Scientist: A glutamate on a loop of the target meets both side chains and backbone of this antibody Fv. What are we looking at?

The target, a winged helix-turn-helix domain-containing protein: MEFIKPRRKITYKERIQQIGELLNKYGEVSQIDLFKKWQITPHYIRTLLLYAKQVYTYAEYDEENGVLYIPERKQKGEASNE

The starting Fv: VH: QVQLKESGPGLVAPSQSLSITCTVSGFSLTTYSVNWVRQPPGKGLEWLGMINKKGKEYYNSALKSRLSISKDNSKSQVFLKMNSLHTDDTARYYCARKVQGILDYWGQGTTLTVSS VL: DIQMTQSPASLSASVGETVTITCRASGNVLNYLAWYQQKQGKSPQLLVYYGSALADGVPSRFSGSGSGTQYSLKINSLQPEDFGSYYCQHLNKKSATFGGGTKLEIK

Predicted complex (target, then binder):
Amino acid sequence: MEFIKPRRKITYKERIQQIGELLNKYGEVSQIDLFKKWQITPHYIRTLLLYAKQVYTYAEYDEENGVLYIPERKQKGEASNE
Amino acid sequence: QVQLKESGPGLVAPSQSLSITCTVSGFSLTTYSVNWVRQPPGKGLEWLGMINKKGKEYYNSALKSRLSISKDNSKSQVFLKMNSLHTDDTARYYCARKVQGILDYWGQGTTLTVSS
Amino acid sequence: DIQMTQSPASLSASVGETVTITCRASGNVLNYLAWYQQKQGKSPQLLVYYGSALADGVPSRFSGSGSGTQYSLKINSLQPEDFGSYYCQHLNKKSATFGGGTKLEIK
Repeated sequence: MEFIKPRRKITYKERIQQIGELLNKYGEVSQIDLFKKWQITPHYIRTLLLYAKQVYTYAEYDEENGVLYIPERKQKGEASNE
Repeated sequence: QVQLKESGPGLVAPSQSLSITCTVSGFSLTTYSVNWVRQPPGKGLEWLGMINKKGKEYYNSALKSRLSISKDNSKSQVFLKMNSLHTDDTARYYCARKVQGILDYWGQGTTLTVSS
Repeated sequence: DIQMTQSPASLSASVGETVTITCRASGNVLNYLAWYQQKQGKSPQLLVYYGSALADGVPSRFSGSGSGTQYSLKINSLQPEDFGSYYCQHLNKKSATFGGGTKLEIK
């Protein structure tokens, strides 16, 4: 995942859009990746990921690991983990 | 409010088994994992293992043969068992919640003394 | 298993000084690294996670840095309440490892 230097004012809408782009491209987006990308508090990142889950309804949120992911793509690659 | 509380036997003889219970409140064991950590007197922290939200267990490889972690989601309890105790197992035993890849809440710990 | 080598093992400093504690991992931990403070007789408390994120209520005089295999905790302008033990920890989905600890004492 390539770093983009943060803009001075990234809007809430832009953050949700970027989450969706990463989610669709990689099948998941983690709190630590967004922390490295945006340098904002992990608490705010969690709020954004939970809202993104409401927007991108095909996604689920893993609380213990801090990851928003697409279950079908993960389960296809890891079907033996049932 | 999130709380974890350990309870155990306090004193156990060598070669016997330890059983410690972690009782949690303010969160669900179906959402978060619980980790076990111990600290011998005057020494550092040692991770023992964890049980994740789905009930999968992971252990410190050096201790794996003697450890067992289980849970009862409906009772909000996590159990640590350790066999074949040595005096070196004398320590304070903690349980801690894993959230977002970190241990954010810890119990107060319970002391185990292994002595003849 | 990842091994964590923490240094120094002990450190004496005065109130108002700045100190740095380091932690070296035997392999890349990808910023899955946390720092904990433990005061005498108390449970550990989270200070820093993801290498540099401050936990709630932690004063800004604490800062974490590093990447890959090398990480540091810096404490600016030490206060009396900062004395105690500090531990780094690698934690992933399957395992955790603590560093050996650093005892920070009043000089």

Colleague: That is target E64, with numbering running sequentially along each chain. The heavy chain mainly faces the target's E63, E64 and N65 loop, while the light chain faces helical residues including Q31, I32, F35 and P42. All structures and outcomes here come from computation, with no experimental test.

Scientist: The first change is heavy-chain G101->Y. The glycine, in CDR-H3, makes a backbone-to-backbone hydrogen bond with target E64. What happens?

Colleague: Predicted binding is about the same, so the starting design remains the incumbent. The tyrosine hydrogen-bonds to target N65 and touches N81, but the glycine's bond disappears, as do some heavy-chain contacts with target E63 and E64. Gains and losses may cancel.

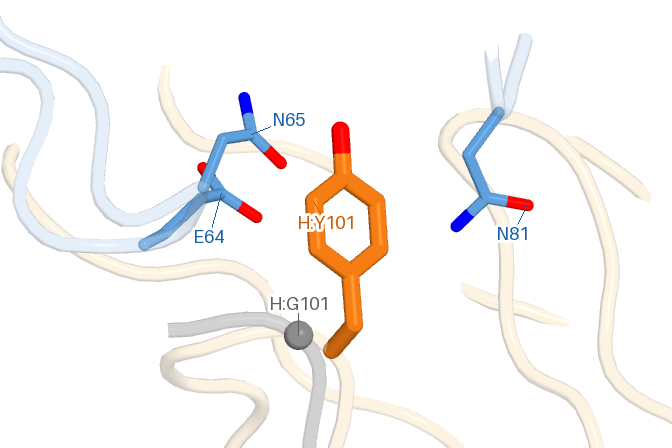
Heavy-chain G101->Y near target E64, N65 and N81, with the old side chain gray, the new one orange and target residues blue. The close-ups each come from a single predicted structure, whose polar contacts are dashed; some don't hold up in repeat predictions, and the text doesn't count them.

Scientist: Next is heavy-chain S33->G + Q100->N. S33 has a backbone hydrogen bond to target E64. Q100 hydrogen-bonds to target Q31, rests against Q31 and G66, and pairs its backbone with E63 and E64.

Colleague: The predicted effect is strongly positive, and this becomes the incumbent. Both positions keep their hydrogen bonds, N100 sheds the packing contacts, and heavy-chain K53 gains a salt bridge to target E64. Smaller residues may let the target loop settle better, though neither change can take the credit alone.

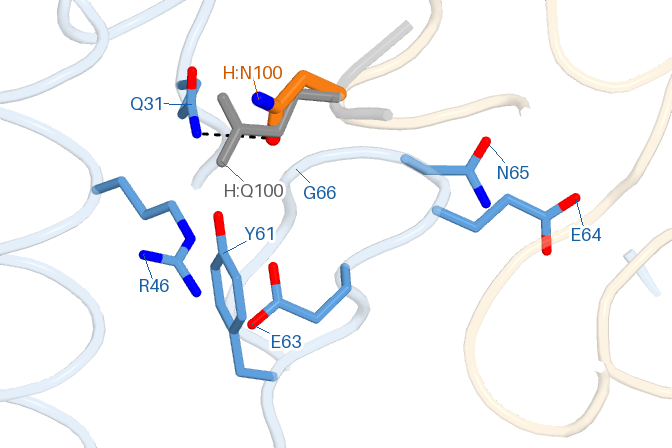
Heavy-chain Q100->N with target Q31, R46, Y61 and E63 through G66.

Scientist: What about light-chain Y50->M? This CDR-L2 tyrosine hydrogen-bonds to target Q31 and lies against Q31, I32, F35 and P42.

Colleague: Predicted binding is much weaker. Methionine reaches the same four residues without the hydrogen bond, and the salt bridge from heavy-chain K53 to target E64 goes too. A flexible side chain probably substitutes poorly for a flat ring with a polar tip.

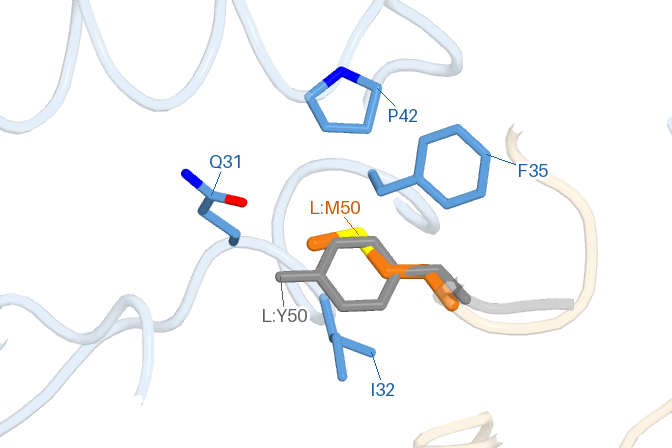
Light-chain Y50->M with target Q31, I32, F35 and P42.

Scientist: And light-chain Y32->W + Y50->V? Y32, in CDR-L1, leans on target I32, beside the patch that Y50 covers.

Colleague: The pair is predicted to diminish binding sharply. No reliable bound arrangement emerges, so there are no new contacts to read. Valine lacks tyrosine's reach and hydroxyl, but the bulkier tryptophan could also contribute.

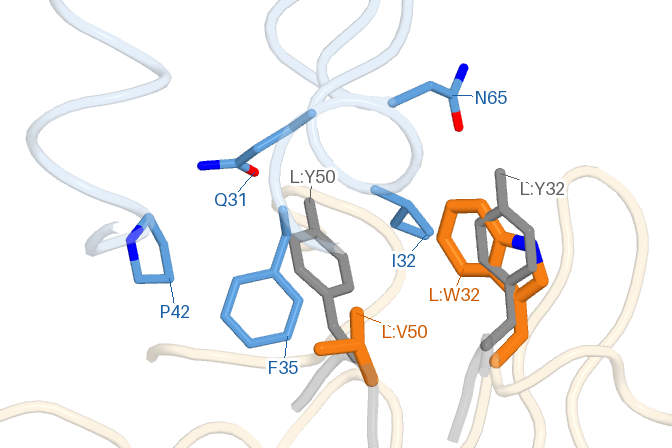
Light-chain Y32->W + Y50->V with target Q31, I32, F35, P42 and N65.

Scientist: Light-chain Y49->H changes a framework residue that sits against target P42. How does it fare?

Colleague: The predicted effect is strongly negative. Histidine still touches target P42 and heavy-chain N100 gains a hydrogen bond to target Y61, but heavy-chain K53 loses its salt bridge to target E64. The smaller, more polar ring may be a poorer partner for proline.

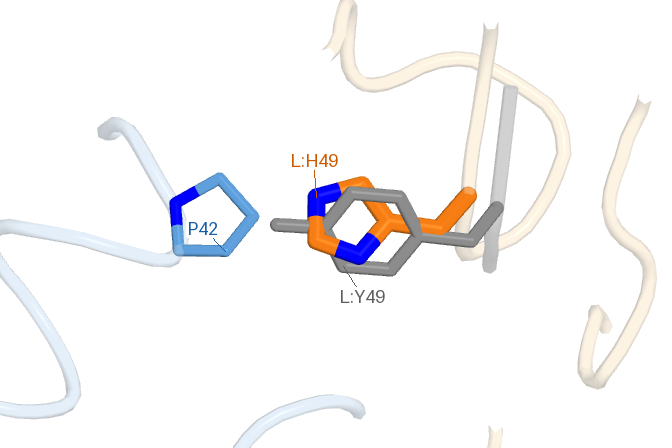
Light-chain Y49->H beside target P42.

Scientist: Consider heavy-chain Y32->R + light-chain Y32->Q. These tyrosines contact target E63 and I32, respectively.

Colleague: Predicted binding falls a long way, and the complex has no dependable structure. Arginine near an acidic loop sounds attractive, but two packing rings vanish together, and either loss could matter.

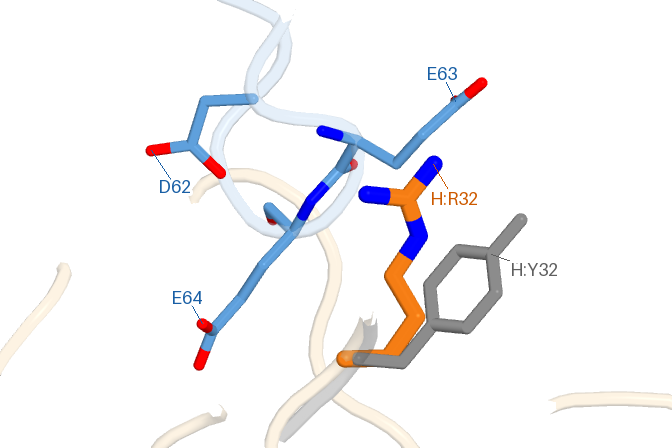
Heavy-chain Y32->R overlaid on the earlier design's pose, with target D62, E63 and E64.

Scientist: Then heavy-chain V99->N + light-chain Y32->R? The valine only grazes target E63 and E64, while the tyrosine rests on target I32.

Colleague: This is predicted to boost binding, and it becomes the incumbent. Heavy-chain N99 stays peripheral. Light-chain R32 keeps the contact with target I32 and adds a salt bridge to E82, the target's last residue. Arginine's long stem and charged tip plausibly suit that pairing, but its share of the gain is not isolated.

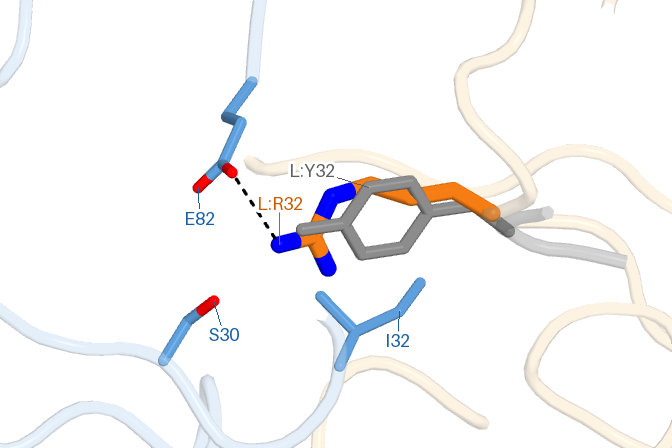
Light-chain Y32->R with target S30, I32 and E82.

Scientist: What of heavy-chain G33->A + light-chain K93->R? The glycine's backbone bonds to target E64. The lysine, in CDR-L3, touches target N65 and pairs its backbone with E82.

Colleague: Much weaker binding is predicted, with no trustworthy placement on the target. Even a methyl at heavy-chain position 33 might crowd the approach to target E64, though this pair cannot separate that from the arginine's effect.

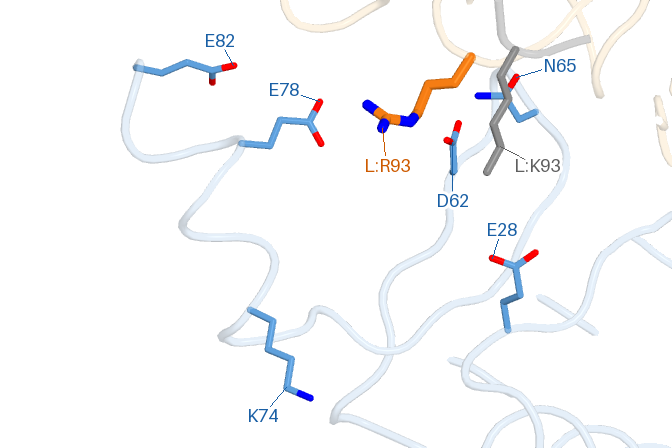
Light-chain K93->R with target E28, D62, N65, K74, E78 and E82.

Scientist: Take heavy-chain G101->A + light-chain Y49->V. The glycine bonds to target E64's backbone, and the tyrosine meets target P42.

Colleague: Here the predicted effect is negative. The valine still meets target P42, but the alanine has no lasting target contact. Heavy-chain N100 loses its hydrogen bonds to target Q31 and E63, and heavy-chain K53 its salt bridge to E64. Other contacts form along the target loop, suggesting a shifted, less favorable fit that either change could cause.

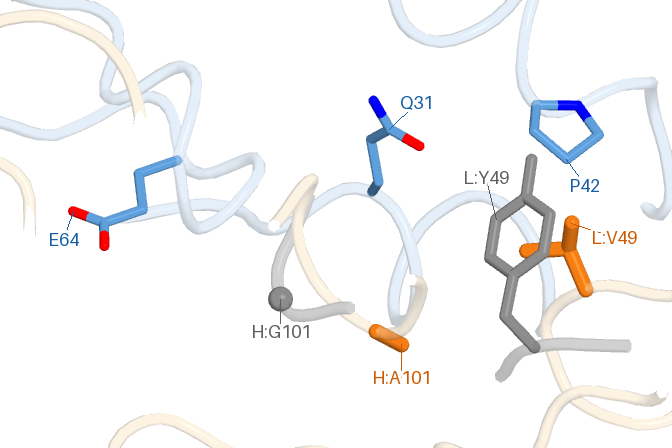
Heavy-chain G101->A + light-chain Y49->V with target Q31, P42 and E64.

Scientist: Light-chain A53->S adds a hydroxyl where the alanine nestles against target F35 and P42. What follows?

Colleague: It is predicted to diminish binding greatly. Serine touches the same two residues, so the contacts alone do not explain it. One possibility is the cost of placing a hydroxyl against nonpolar surface without a hydrogen-bond partner.

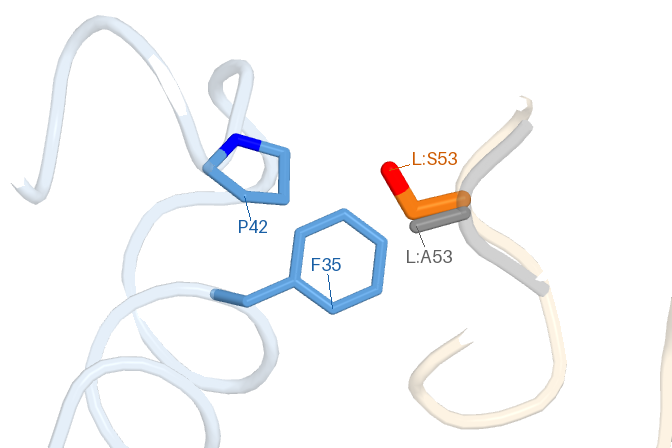
Light-chain A53->S with target F35 and P42.

Scientist: How about light-chain Y50->R, replacing the ring that spans target Q31, I32, F35 and P42?

Colleague: Binding is predicted to be far weaker, and the model cannot settle on a complex. Arginine can donate hydrogen bonds, but its charge probably suits this largely nonpolar patch poorly.

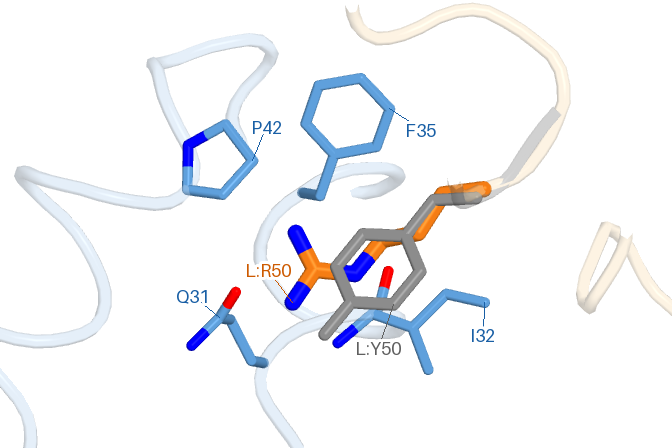
Light-chain Y50->R overlaid on the earlier design's pose, with target Q31, I32, F35 and P42.

Scientist: And light-chain Y50->Q + S52->A? The tyrosine covers that same patch, and the serine just brushes target F35.

Colleague: The predicted effect is large and negative, again without a credible bound structure. Glutamine offers a polar tip but no ring. That fits the other replacements of this tyrosine, although the alanine's part is unknown.

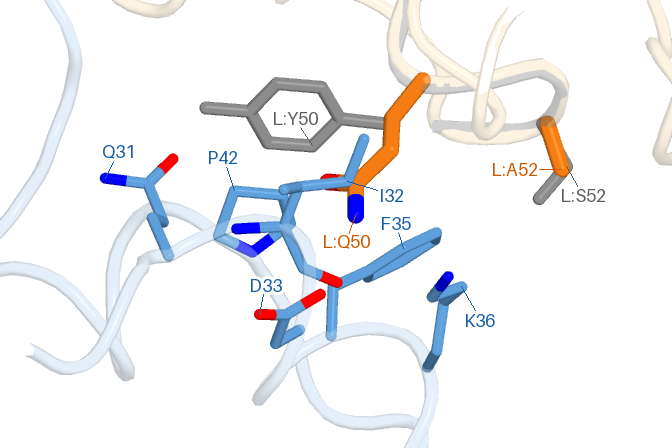
Light-chain Y50->Q + S52->A overlaid on the earlier design's pose, with target Q31, I32, D33, F35, K36 and P42.

Scientist: Suppose light-chain R32->S + Y50->R. R32 touches target I32 and salt-bridges to E82, while Y50 holds target Q31 and its nonpolar neighbors.

Colleague: Predicted binding drops steeply, and the docking is uncertain. Light-chain Y50->R does that by itself, so we learn little about the serine, beyond its failure to rescue the design.

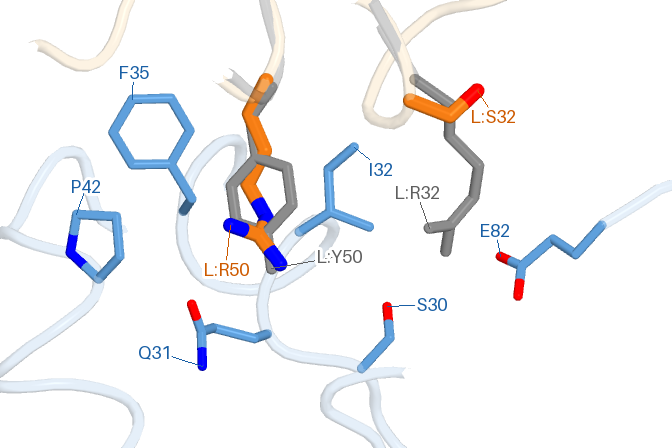
Light-chain R32->S + Y50->R overlaid on the earlier design's pose, with target S30, Q31, I32, F35, P42 and E82.

Scientist: What does heavy-chain N99->A do? The asparagine hardly reaches target E63 and E64.

Colleague: Predicted binding is stronger, making this the incumbent. Alanine hardly reaches them either, so direct contacts give no explanation. A small side chain may help CDR-H3 adopt the shape its neighboring residues need.

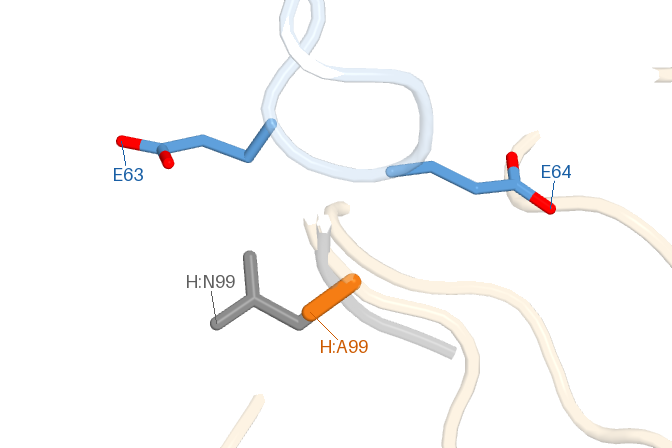
Heavy-chain N99->A near target E63 and E64.

Scientist: Now heavy-chain K98->L + light-chain Y50->L. The lysine lies along target E64 and hydrogen-bonds to N65. The tyrosine bonds to target Q31 and covers I32, F35 and P42.

Colleague: Together they are predicted to diminish binding severely. The leucines keep the packing on target E64, I32, F35 and P42, but both hydrogen bonds go, along with the one from heavy-chain N100 to target Q31. Nonpolar contact alone seems insufficient, though the two changes' effects cannot be separated.

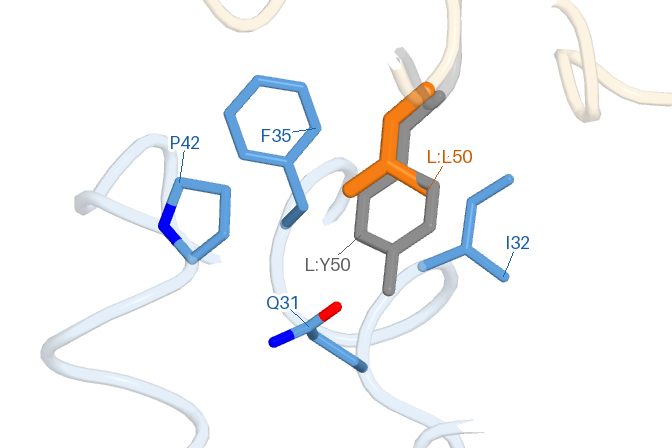
Light-chain Y50->L with target Q31, I32, F35 and P42.

Scientist: And light-chain K93->R + K94->R? K93 touches target N65, while K94 has no persistent target contact.

Colleague: The predicted effect is roughly neutral, so the incumbent stands. Light-chain R93 keeps target N65 and forms salt bridges to E28 and E82, while light-chain R94 only skims target E78 and E82. Exposed salt bridges may gain little over contact with water. Tolerance of arginine here also hints that heavy-chain G33->A drives the earlier paired loss.

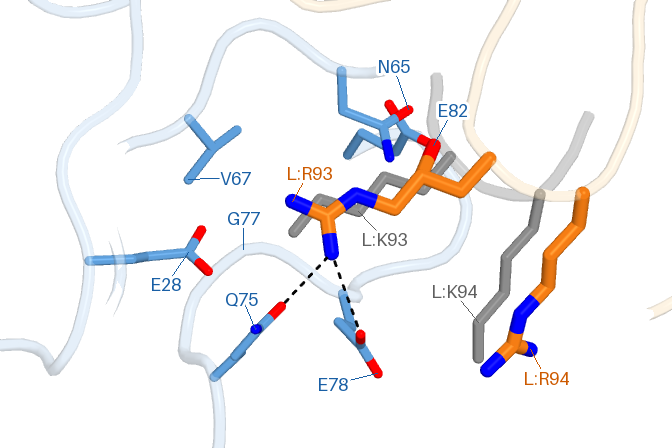
Light-chain K93->R + K94->R with target E28, N65, V67, Q75, G77, E78 and E82.

Scientist: What about heavy-chain N52->D + light-chain L54->M? The asparagine is at the fringe of target E64, and the leucine makes no consistent target contact.

Colleague: Predicted binding is essentially unchanged, and the incumbent stays. Aspartate remains marginal to target E64 and methionine stays off the interface, probably leaving both too peripheral to matter.

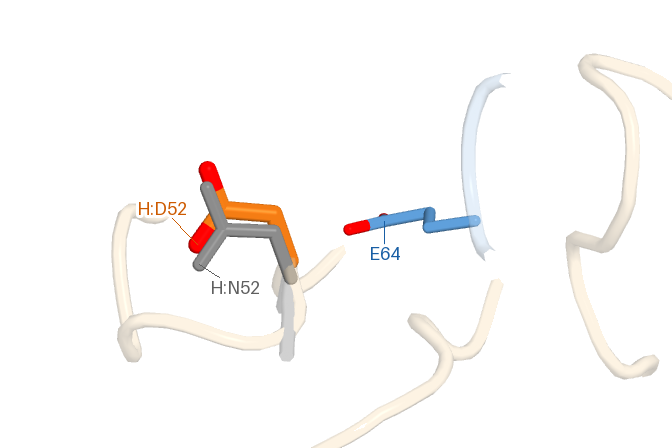
Heavy-chain N52->D near target E64.

Scientist: Which design comes out best overall?

Colleague: The one carrying heavy-chain S33->G + V99->A + Q100->N and light-chain Y32->R. Its predicted binding is much stronger than the start's, with a confidently modelled interface. In this complex, target E82 pairs with heavy-chain K56 instead of light-chain R32, so that earlier salt bridge is not a fixed feature.

The final sequence: VH: QVQLKESGPGLVAPSQSLSITCTVSGFSLTTYGVNWVRQPPGKGLEWLGMINKKGKEYYNSALKSRLSISKDNSKSQVFLKMNSLHTDDTARYYCARKANGILDYWGQGTTLTVSS VL: DIQMTQSPASLSASVGETVTITCRASGNVLNRLAWYQQKQGKSPQLLVYYGSALADGVPSRFSGSGSGTQYSLKINSLQPEDFGSYYCQHLNKKSATFGGGTKLEIK

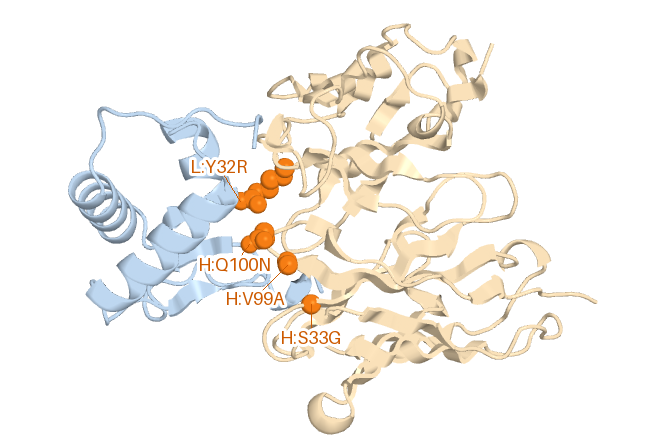
The whole final complex, with the target pale blue, the binder pale orange and side chains that differ from the start as orange spheres.

Scientist: So what does this target want from a binder?

Colleague: At the target's acidic loop, the predictions favor compact residues and backbone hydrogen bonds. Heavy-chain G33, N100 and G101 hold target E64 that way, with a small alanine at heavy-chain position 99. Around them, heavy-chain Y32 packs against target E63, heavy-chain K53 pairs with target D62, and heavy-chain K98 bonds to target N65.

On the helical patch, they favor light-chain Y50, whose ring covers target I32, F35 and P42 while its hydroxyl can bond to Q31. Beside it belong the aromatic light-chain Y49 and the small, nonpolar light-chain A53, with the long light-chain R32 against target I32. The predictions argue against replacing light-chain Y50, adding polarity against target F35 and P42, or counting on extra salt bridges at the rim to strengthen binding.